Side-chain replacements in a minibinder against a YbaK domain protein

The target was the YbaK/aminoacyl-tRNA synthetase-associated domain-containing protein from an Acidobacteriota bacterium.

Target sequence: MQGSRGEAYHAGKNLLRAMPEELRAAVGRGEDRRMSDRAVLRRIVDLLEGAGCPYELIEHPPARTAREAAAARGTPLELGTKAILLKYDGEFGIFALNASRQIRSALIRRGLRVRRTRFAQREELLAMTGLEPGAVPPFGEPVLPFPLFADPSALAGAAMVFTAGCRSVSIRMATADYRLIARPRVLPFAR

Starting binder: MSKLKKEVLELLEKNSEGIDVFIEGGKELEMLALEHEELRVTVKKVGDGKYNAWILDKESYELGVPKVKKNISEEEVLEIVKKYIKEVHQ

Predicted starting complex, target first:
């Protein structure tokens, strides 16, 4: 965590500073769940724009899984990166891996020296992030308030594509830029 | 040993190849966890003959969150264990 000064976190020009008109109007309705979904996406976009990072925003039909997202985008599964919110000994973290791979919890337990791991429950994910399953992006702070871990498989290709905080929106970007911007802790946990 | 715990142990005695099994409780089954790669079941007692279950099967793994069943019967626990064994051994 970069936490001691918190400058990226306090880049604190949150998504509301320059809201599009339609988004600003929607914020006035207390029940609009679309605003919560869009908040994470906007934090990602703000982070990338602030870094001057090239990226492609891809709109597609809503997808619940990385495999469904690949099909909806028309991209190879292996181009995709999936992210899972996991609990490990009382802490939560984002674990990113290539969409064609699977987590091996034993490797997480060994690498982090923790006794227990599990996937976050749907209710926990919603309460902590406002996201539905399938919308979790491979970003920690300042996008989501968690540590970020990446398996080497998530970083192996020259480019990557991921669901960006909304089941119908993906971002494609250079992996090298992702490493610099998202700053994951690299940990082998997928096979 | 309770009827449920006995039945669960009997199922697992013959069917746990490749499955990591964790059991807590004395006479009663208080907690059961089954793990094989990323397929998991956790069952915890929440009342007399009542349990909560968290299931990470192939479908829920792809979704990224487990299925949750609350306040289920002992018979439902047995069916979950049987289904898990079949899925692991497919």
């Amino acid at each position: 965590m970069q936490g001691s000064r918190g400058e990226a976190y306090h880049a604190g020009k949150n998504l509301l500073r320059a809201m599009p008109e339609e988004l600003r109007a929607a914020v006035g309705r207390g029940e609009d769940r679309r605003m919560s979904d869009r908040a994470v996406l906007r934090r990602i976009v703000d982070l990338l724009e602030g870094a001057g990072c090239p990226y492609e925003l891809i709109e597609h039909p809503p997808a619940r899984t990385a495999r469904e997202a690949a099909a909806a985008r028309g991209t190879p599964l292996e181009l995709g990166t999936k992210a899972i919110l996991l609990k490990y000994d009382g802490e939560f973290g984002i674990f990113a891996l290539n969409a064609s791979r699977q987590i091996r919890s034993a490797l997480i337990r060994r690498g982090l020296r923790v006794r227990r791991t599990r996937f976050a429950q749907r209710e926990e994910l919603l309460a902590m992030t406002g996201l539905e399953p399938g919308a979790v992006p491979p970003f920690g702070e300042p996008v989501l308030p968690f540590p970020l871990f990446a398996d080497p498989s998530a970083l192996a290709g020259a480019a990557m594509v991921f669901t960006a905080g909304c089941r119908s929106v993906s971002i494609r970007m250079a992996t090298a830029d992702y490493r610099l911007i998202a700053r994951p802790r690299v940990l082998p946990f997928a096979r | 040993m309770s009827k449920l715990k006995k039945e669960v142990l009997e199922l697992l005695e013959k069917n746990s190849e490749g499955i990591d099994v964790f059991i807590e409780g004395g006479k009663e089954l208080e907690m059961l966890a089954l793990e094989h790669e990323e397929l998991r079941v956790t069952v915890k007692k929440v009342g007399d003959g009542k349990y909560n279950a968290w299931i990470l099967d192939k479908e829920s793994y792809e979704l990224g969150v487990p299925k949750v069943k609350k306040n289920i019967s002992e018979e439902e626990v047995l069916e979950i264990v049987k289904k898990y064994i079949k899925e692991v051994h497919q």

Nothing was measured at the bench: all structures and outcomes here came from computational prediction.

1. Glutamine in place of the binder's Glu24 left predicted affinity about the same, so the starting design remained the parent. On the first strand, the glutamate had only grazed the target's Arg116, and glutamine found no lasting partner, so there was apparently little to lose.

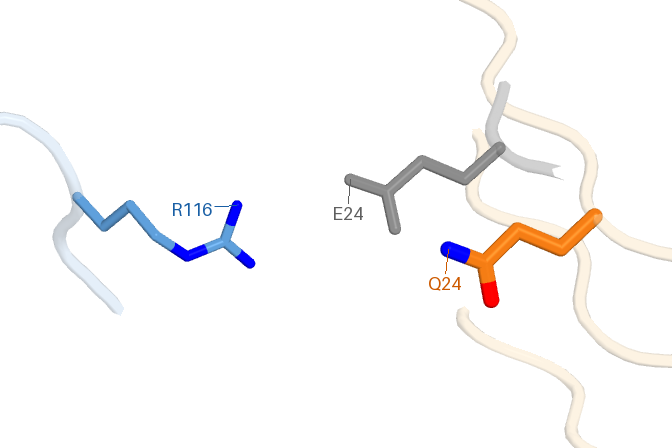
Glutamine in place of Glu24 near Arg116, with the old side chain gray, the new one orange and target residues blue. Each close-up shows one of several predicted models, with close polar atoms joined by dashes; the text goes by what most predictions agree on, which may be fewer bonds.

2. Glutamate in place of Trp54, valine in place of Tyr61 and histidine in place of Leu63 were together predicted to strengthen binding. On the fourth strand, Glu54 still lay against the target's Gln121, but added a hydrogen bond to it and a salt bridge to Arg118. In the second helix, Val61 lacked tyrosine's hydrogen bond to the target's Ile103 backbone, and His63 met the target's Thr65 instead of Arg64 and Pro133. No replacement could take sole credit, and all three entered the new parent.

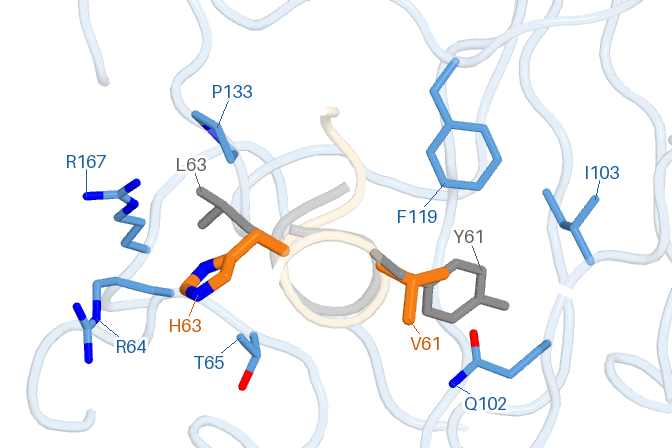
Valine in place of Tyr61 and histidine in place of Leu63, with target residues including Thr65, Gln102, Ile103 and Phe119.

3. Glutamine in place of Glu24, now in this parent, was computed to be roughly neutral and was not kept. Here it removed a salt bridge to the target's Arg116, suggesting that this pairing contributed little.

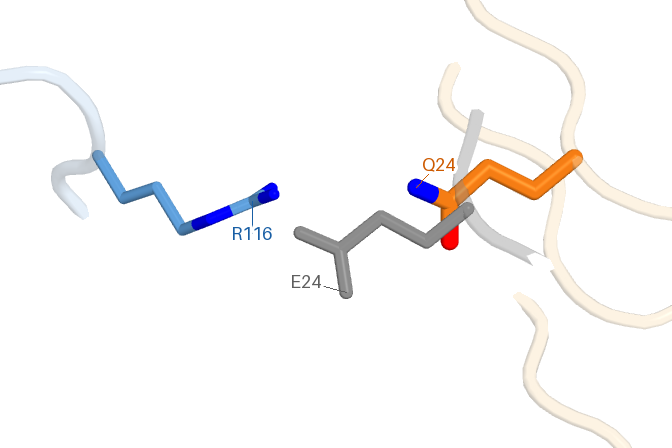
Glutamine in place of Glu24, beside the target's Arg116.

4. With tryptophan in place of Glu54, predicted affinity decreased sharply, and the binder could not be placed reliably. This reversal isolated position 54, where an acid able to pair with the target's Arg118 seemed far more useful than a bulky ring.

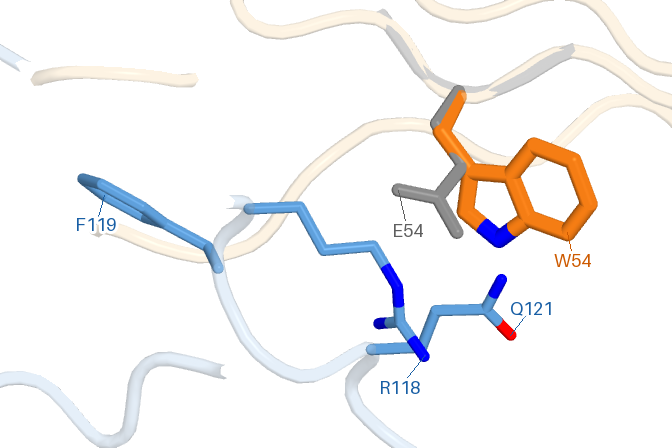
Tryptophan in place of Glu54, overlaid on the parent's pose near target residues Arg118, Phe119 and Gln121.

5. Isoleucine in place of Phe22, phenylalanine in place of Glu62 and lysine in place of Val68 made a much poorer predicted binder, with no trustworthy arrangement on the target. In the parent, Phe22 had rested on the target's Arg109, Val68 on its Gln121, and Glu62 had bonded to its Arg67 and Gln102. Losing an acid and adding a base may have suited this arginine-rich surface badly, but the effects were not separated.

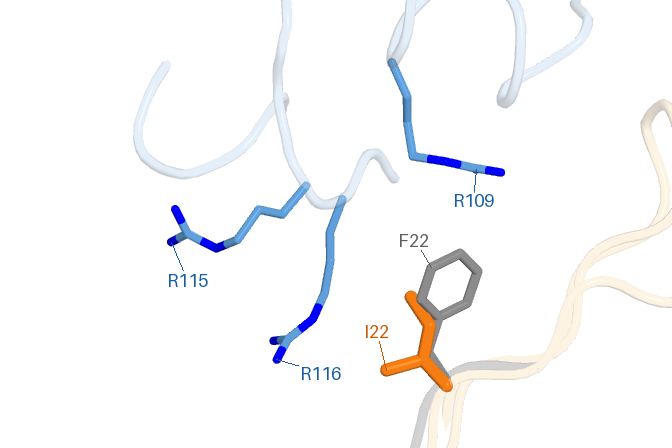
Isoleucine in place of Phe22, overlaid on the parent's pose near target residues Arg109, Arg115 and Arg116.

6. Lysine in place of Gly64 was predicted to impair binding severely, and the docking became uncertain. This loop glycine had brushed the target's Ile84, Phe119 and Ala120. A long, charged side chain probably did not fit there, or the loop needed glycine's backbone freedom.

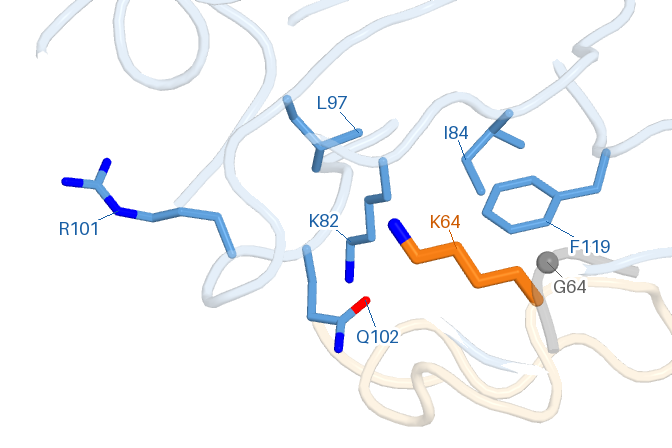
Lysine in place of Gly64, set on the parent's pose among target residues including Lys82, Ile84 and Phe119.

7. Alanine in place of Val65 was computed to be unfavorable. The loop residue still touched the target's Arg122 and Pro133, but a lone methyl group presumably covered them less fully. The binder's Val61 also lost contact with the target's Gln102.

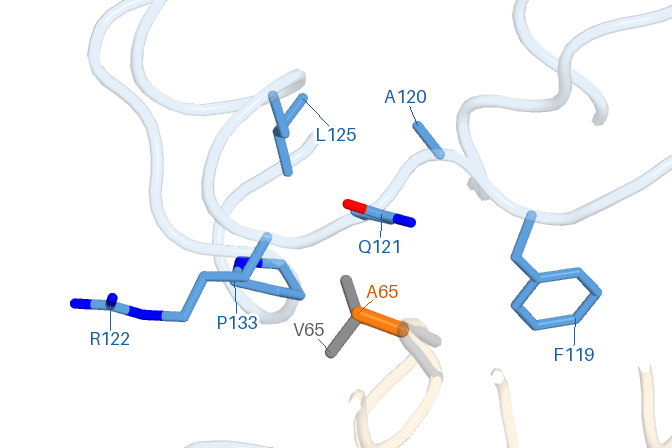
Alanine in place of Val65, with target residues including Gln121, Arg122 and Pro133.

8. Tryptophan in place of Phe22, arginine in place of Glu62 and proline in place of Gly64 were predicted to weaken binding greatly. No dependable complex emerged. Reversing the charge that faced the target's Arg67 was one plausible cause, though a stiffer loop or a larger ring beside its Arg109 could also have contributed.

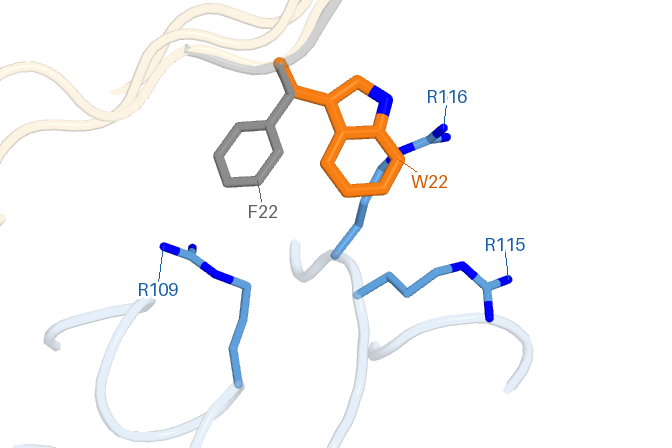
Tryptophan in place of Phe22, superimposed on the parent's pose near target residues Arg109, Arg115 and Arg116.

9. The mutant with valine in place of Glu24, aspartate in place of Glu62 and glutamine in place of Val68 was a far poorer predicted binder. It shifted on the target, and Val24 offered nothing to the target's Arg116. The shorter Asp62 paired with the target's Lys82 rather than Arg67, while Gln68 hydrogen-bonded to its Gln121. The binder's Phe22 and Glu35 both let go of the target's Arg109, and the new contacts apparently did not compensate.

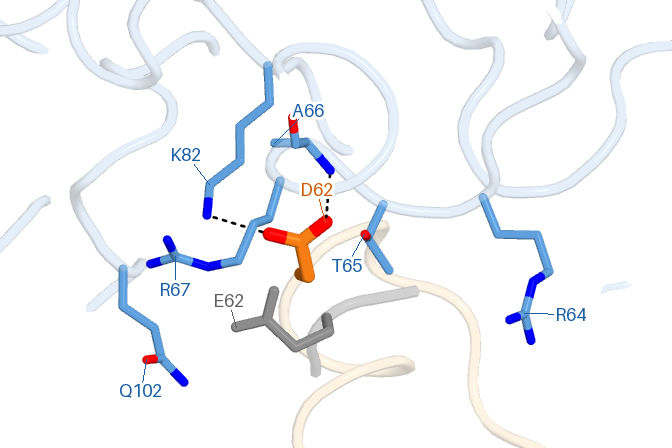
Aspartate in place of Glu62, with target residues including Thr65, Ala66, Arg67 and Lys82.

10. With tryptophan in place of Met31, predicted affinity increased, and this mutant became the parent. Both side chains reached from the second strand to the target's Arg116. The broad indole ring probably made the better partner, since aromatic faces interact well with arginine's flat, positive end.

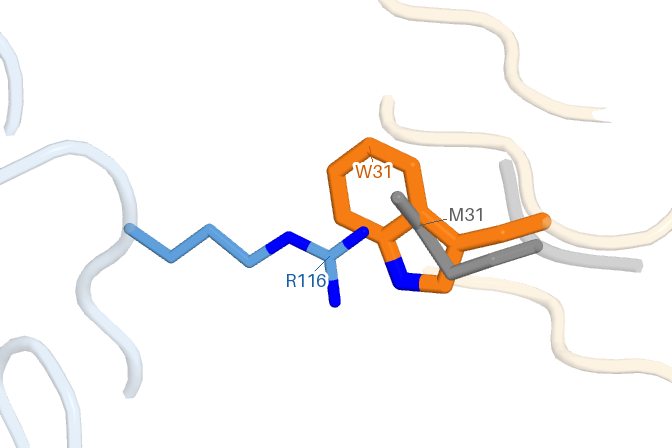
Tryptophan in place of Met31, next to the target's Arg116.

11. Glycine in place of Ala33, isoleucine in place of Val41 and methionine in place of His63 left predicted binding essentially unchanged, and the parent stood. Strand positions 33 and 41 had no persistent target contact before or after. Met63 reached the target's Arg64 as well as Thr65, perhaps offsetting the loss of Glu54's salt bridge to its Arg118 and Val61's contact with its Phe119.

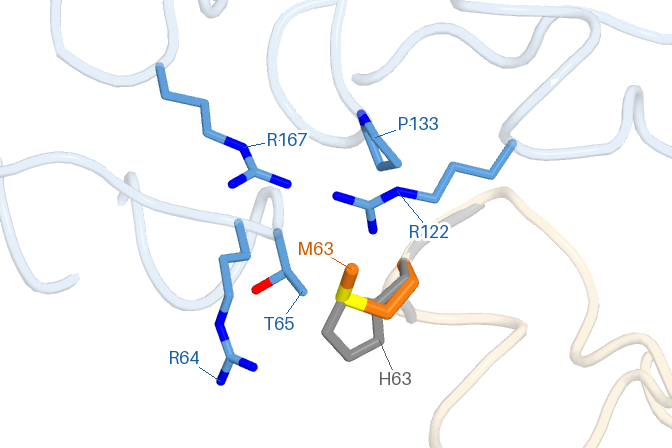
Methionine in place of His63, with target residues including Arg64 and Thr65.

12. Aspartate in place of Glu24, tyrosine in place of Val61 and glutamate in place of Lys70 were computed to be highly unfavorable. Previously, Glu24 had paired with the target's Arg116, Val61 had leaned on its Gln102 and Phe119, and Lys70 had lacked a steady partner. The mutant's placement was too uncertain for contacts to explain the loss.

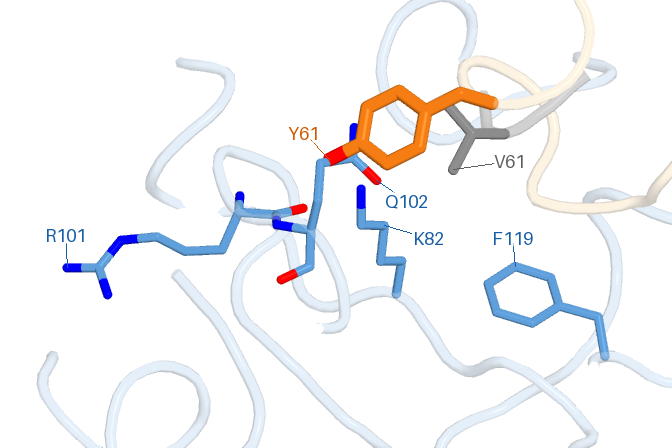
Tyrosine in place of Val61, laid over the parent's pose near target residues including Gln102 and Phe119.

13. Aspartate in place of Glu38 was predicted to weaken binding. This loop residue stayed against the target's Gln102 but lost its salt bridge to Arg104, probably for lack of reach. The binder's Val61 and Glu62 also lost their contacts with Gln102.

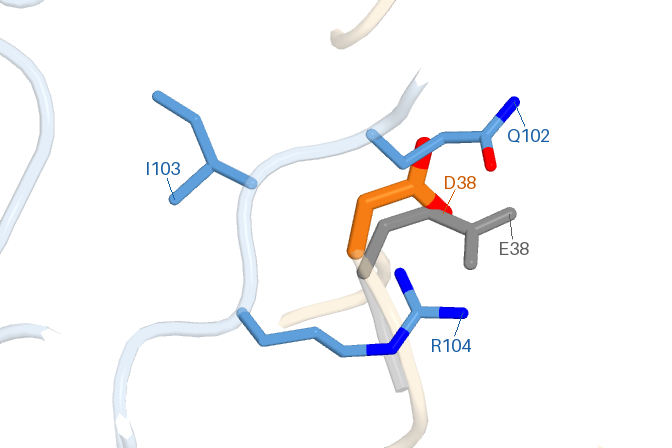
Aspartate in place of Glu38, with target residues Gln102, Ile103 and Arg104.

14. Tyrosine in place of Val61, on its own, gave a better predicted binder and was carried forward. It retained contact with the target's Gln102 and Phe119 and restored the hydrogen bond to the Ile103 backbone, which valine's side chain could not make. Elsewhere, Phe22 and Glu24 gained contact with the target's Arg115, and Trp31 with its Arg118, although the binder's Glu35 and Glu38 lost salt bridges. Mutant 12 had therefore probably suffered from its other replacements, or from the combination.

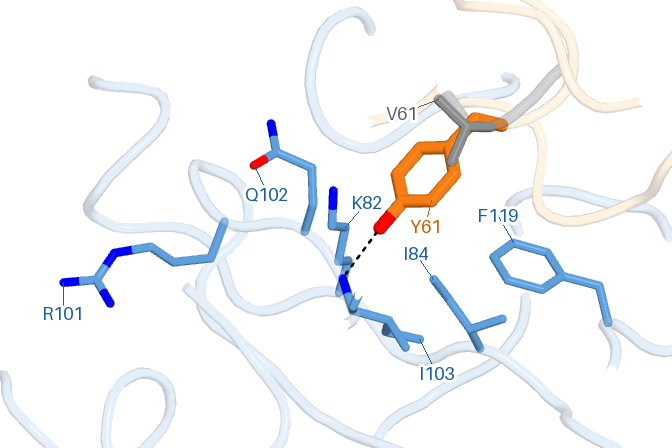
Tyrosine in place of Val61, with target residues including Gln102, Ile103 and Phe119.

15. Lysine in place of Glu37 made little difference to predicted affinity and was not retained. Either side chain merely skimmed the target's Gln102, which may explain why this loop position tolerated a charge reversal.

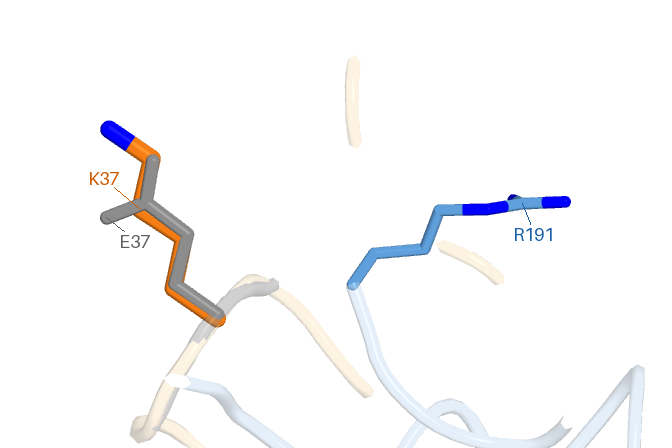
Lysine in place of Glu37, shown with the target's Arg191.

16. Valine in place of Leu56 was predicted to impair binding. It still met the target's Phe119 from the fourth strand, though perhaps less snugly. Some contacts formed elsewhere, but the packing gained against the target's Arg115 and Arg118 in mutant 14 disappeared.

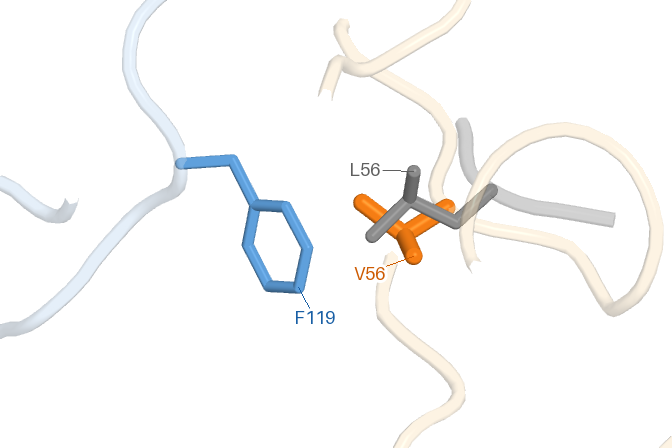
Valine in place of Leu56, beside the target's Phe119.

The best design overall was mutant 14, a far better predicted binder than the start, with a confidently modelled interface. It carried tryptophan in place of Met31, glutamate in place of Trp54 and histidine in place of Leu63, with the original Tyr61 restored.

Final binder: MSKLKKEVLELLEKNSEGIDVFIEGGKELEWLALEHEELRVTVKKVGDGKYNAEILDKESYEHGVPKVKKNISEEEVLEIVKKYIKEVHQ

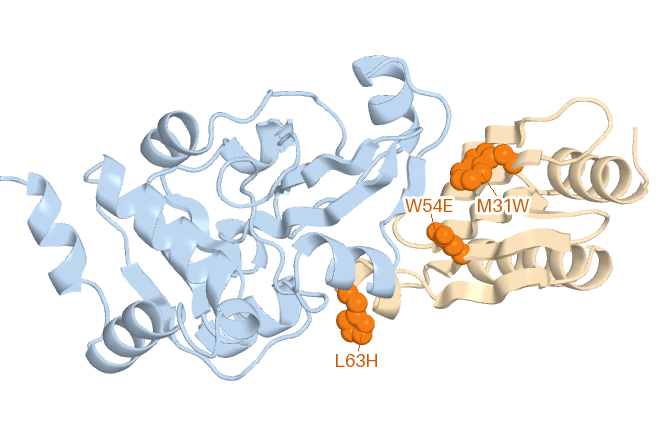
The final complex, with the target pale blue, the binder pale orange and side chains that differ from the start as orange spheres.

Against this arginine-rich target, the predictions favored well-placed acids alongside aromatic and aliphatic packing. Single replacements supported glutamate at binder position 54 for the target's Arg118 and Gln121, tryptophan at 31 for its Arg116, and tyrosine at 61 for its Phe119 and Ile103 backbone. They also favored leucine at 56 against its Phe119, valine at 65 against its Arg122 and Pro133, glutamate at 38 beside its Gln102, and glycine at 64. The binder's Phe22, Glu62, His63 and Val68 lay in the interface too, but were changed only in combinations, so their individual worth remained uncertain.

Not every charge mattered, since glutamine at 24 and lysine at 37 were tolerated. The changes to avoid, by these predictions, were shorter side chains at 38, 56, 61 or 65, tryptophan at 54, a long side chain at 64, and probably any loss of Glu62's pairing with the target's Arg67.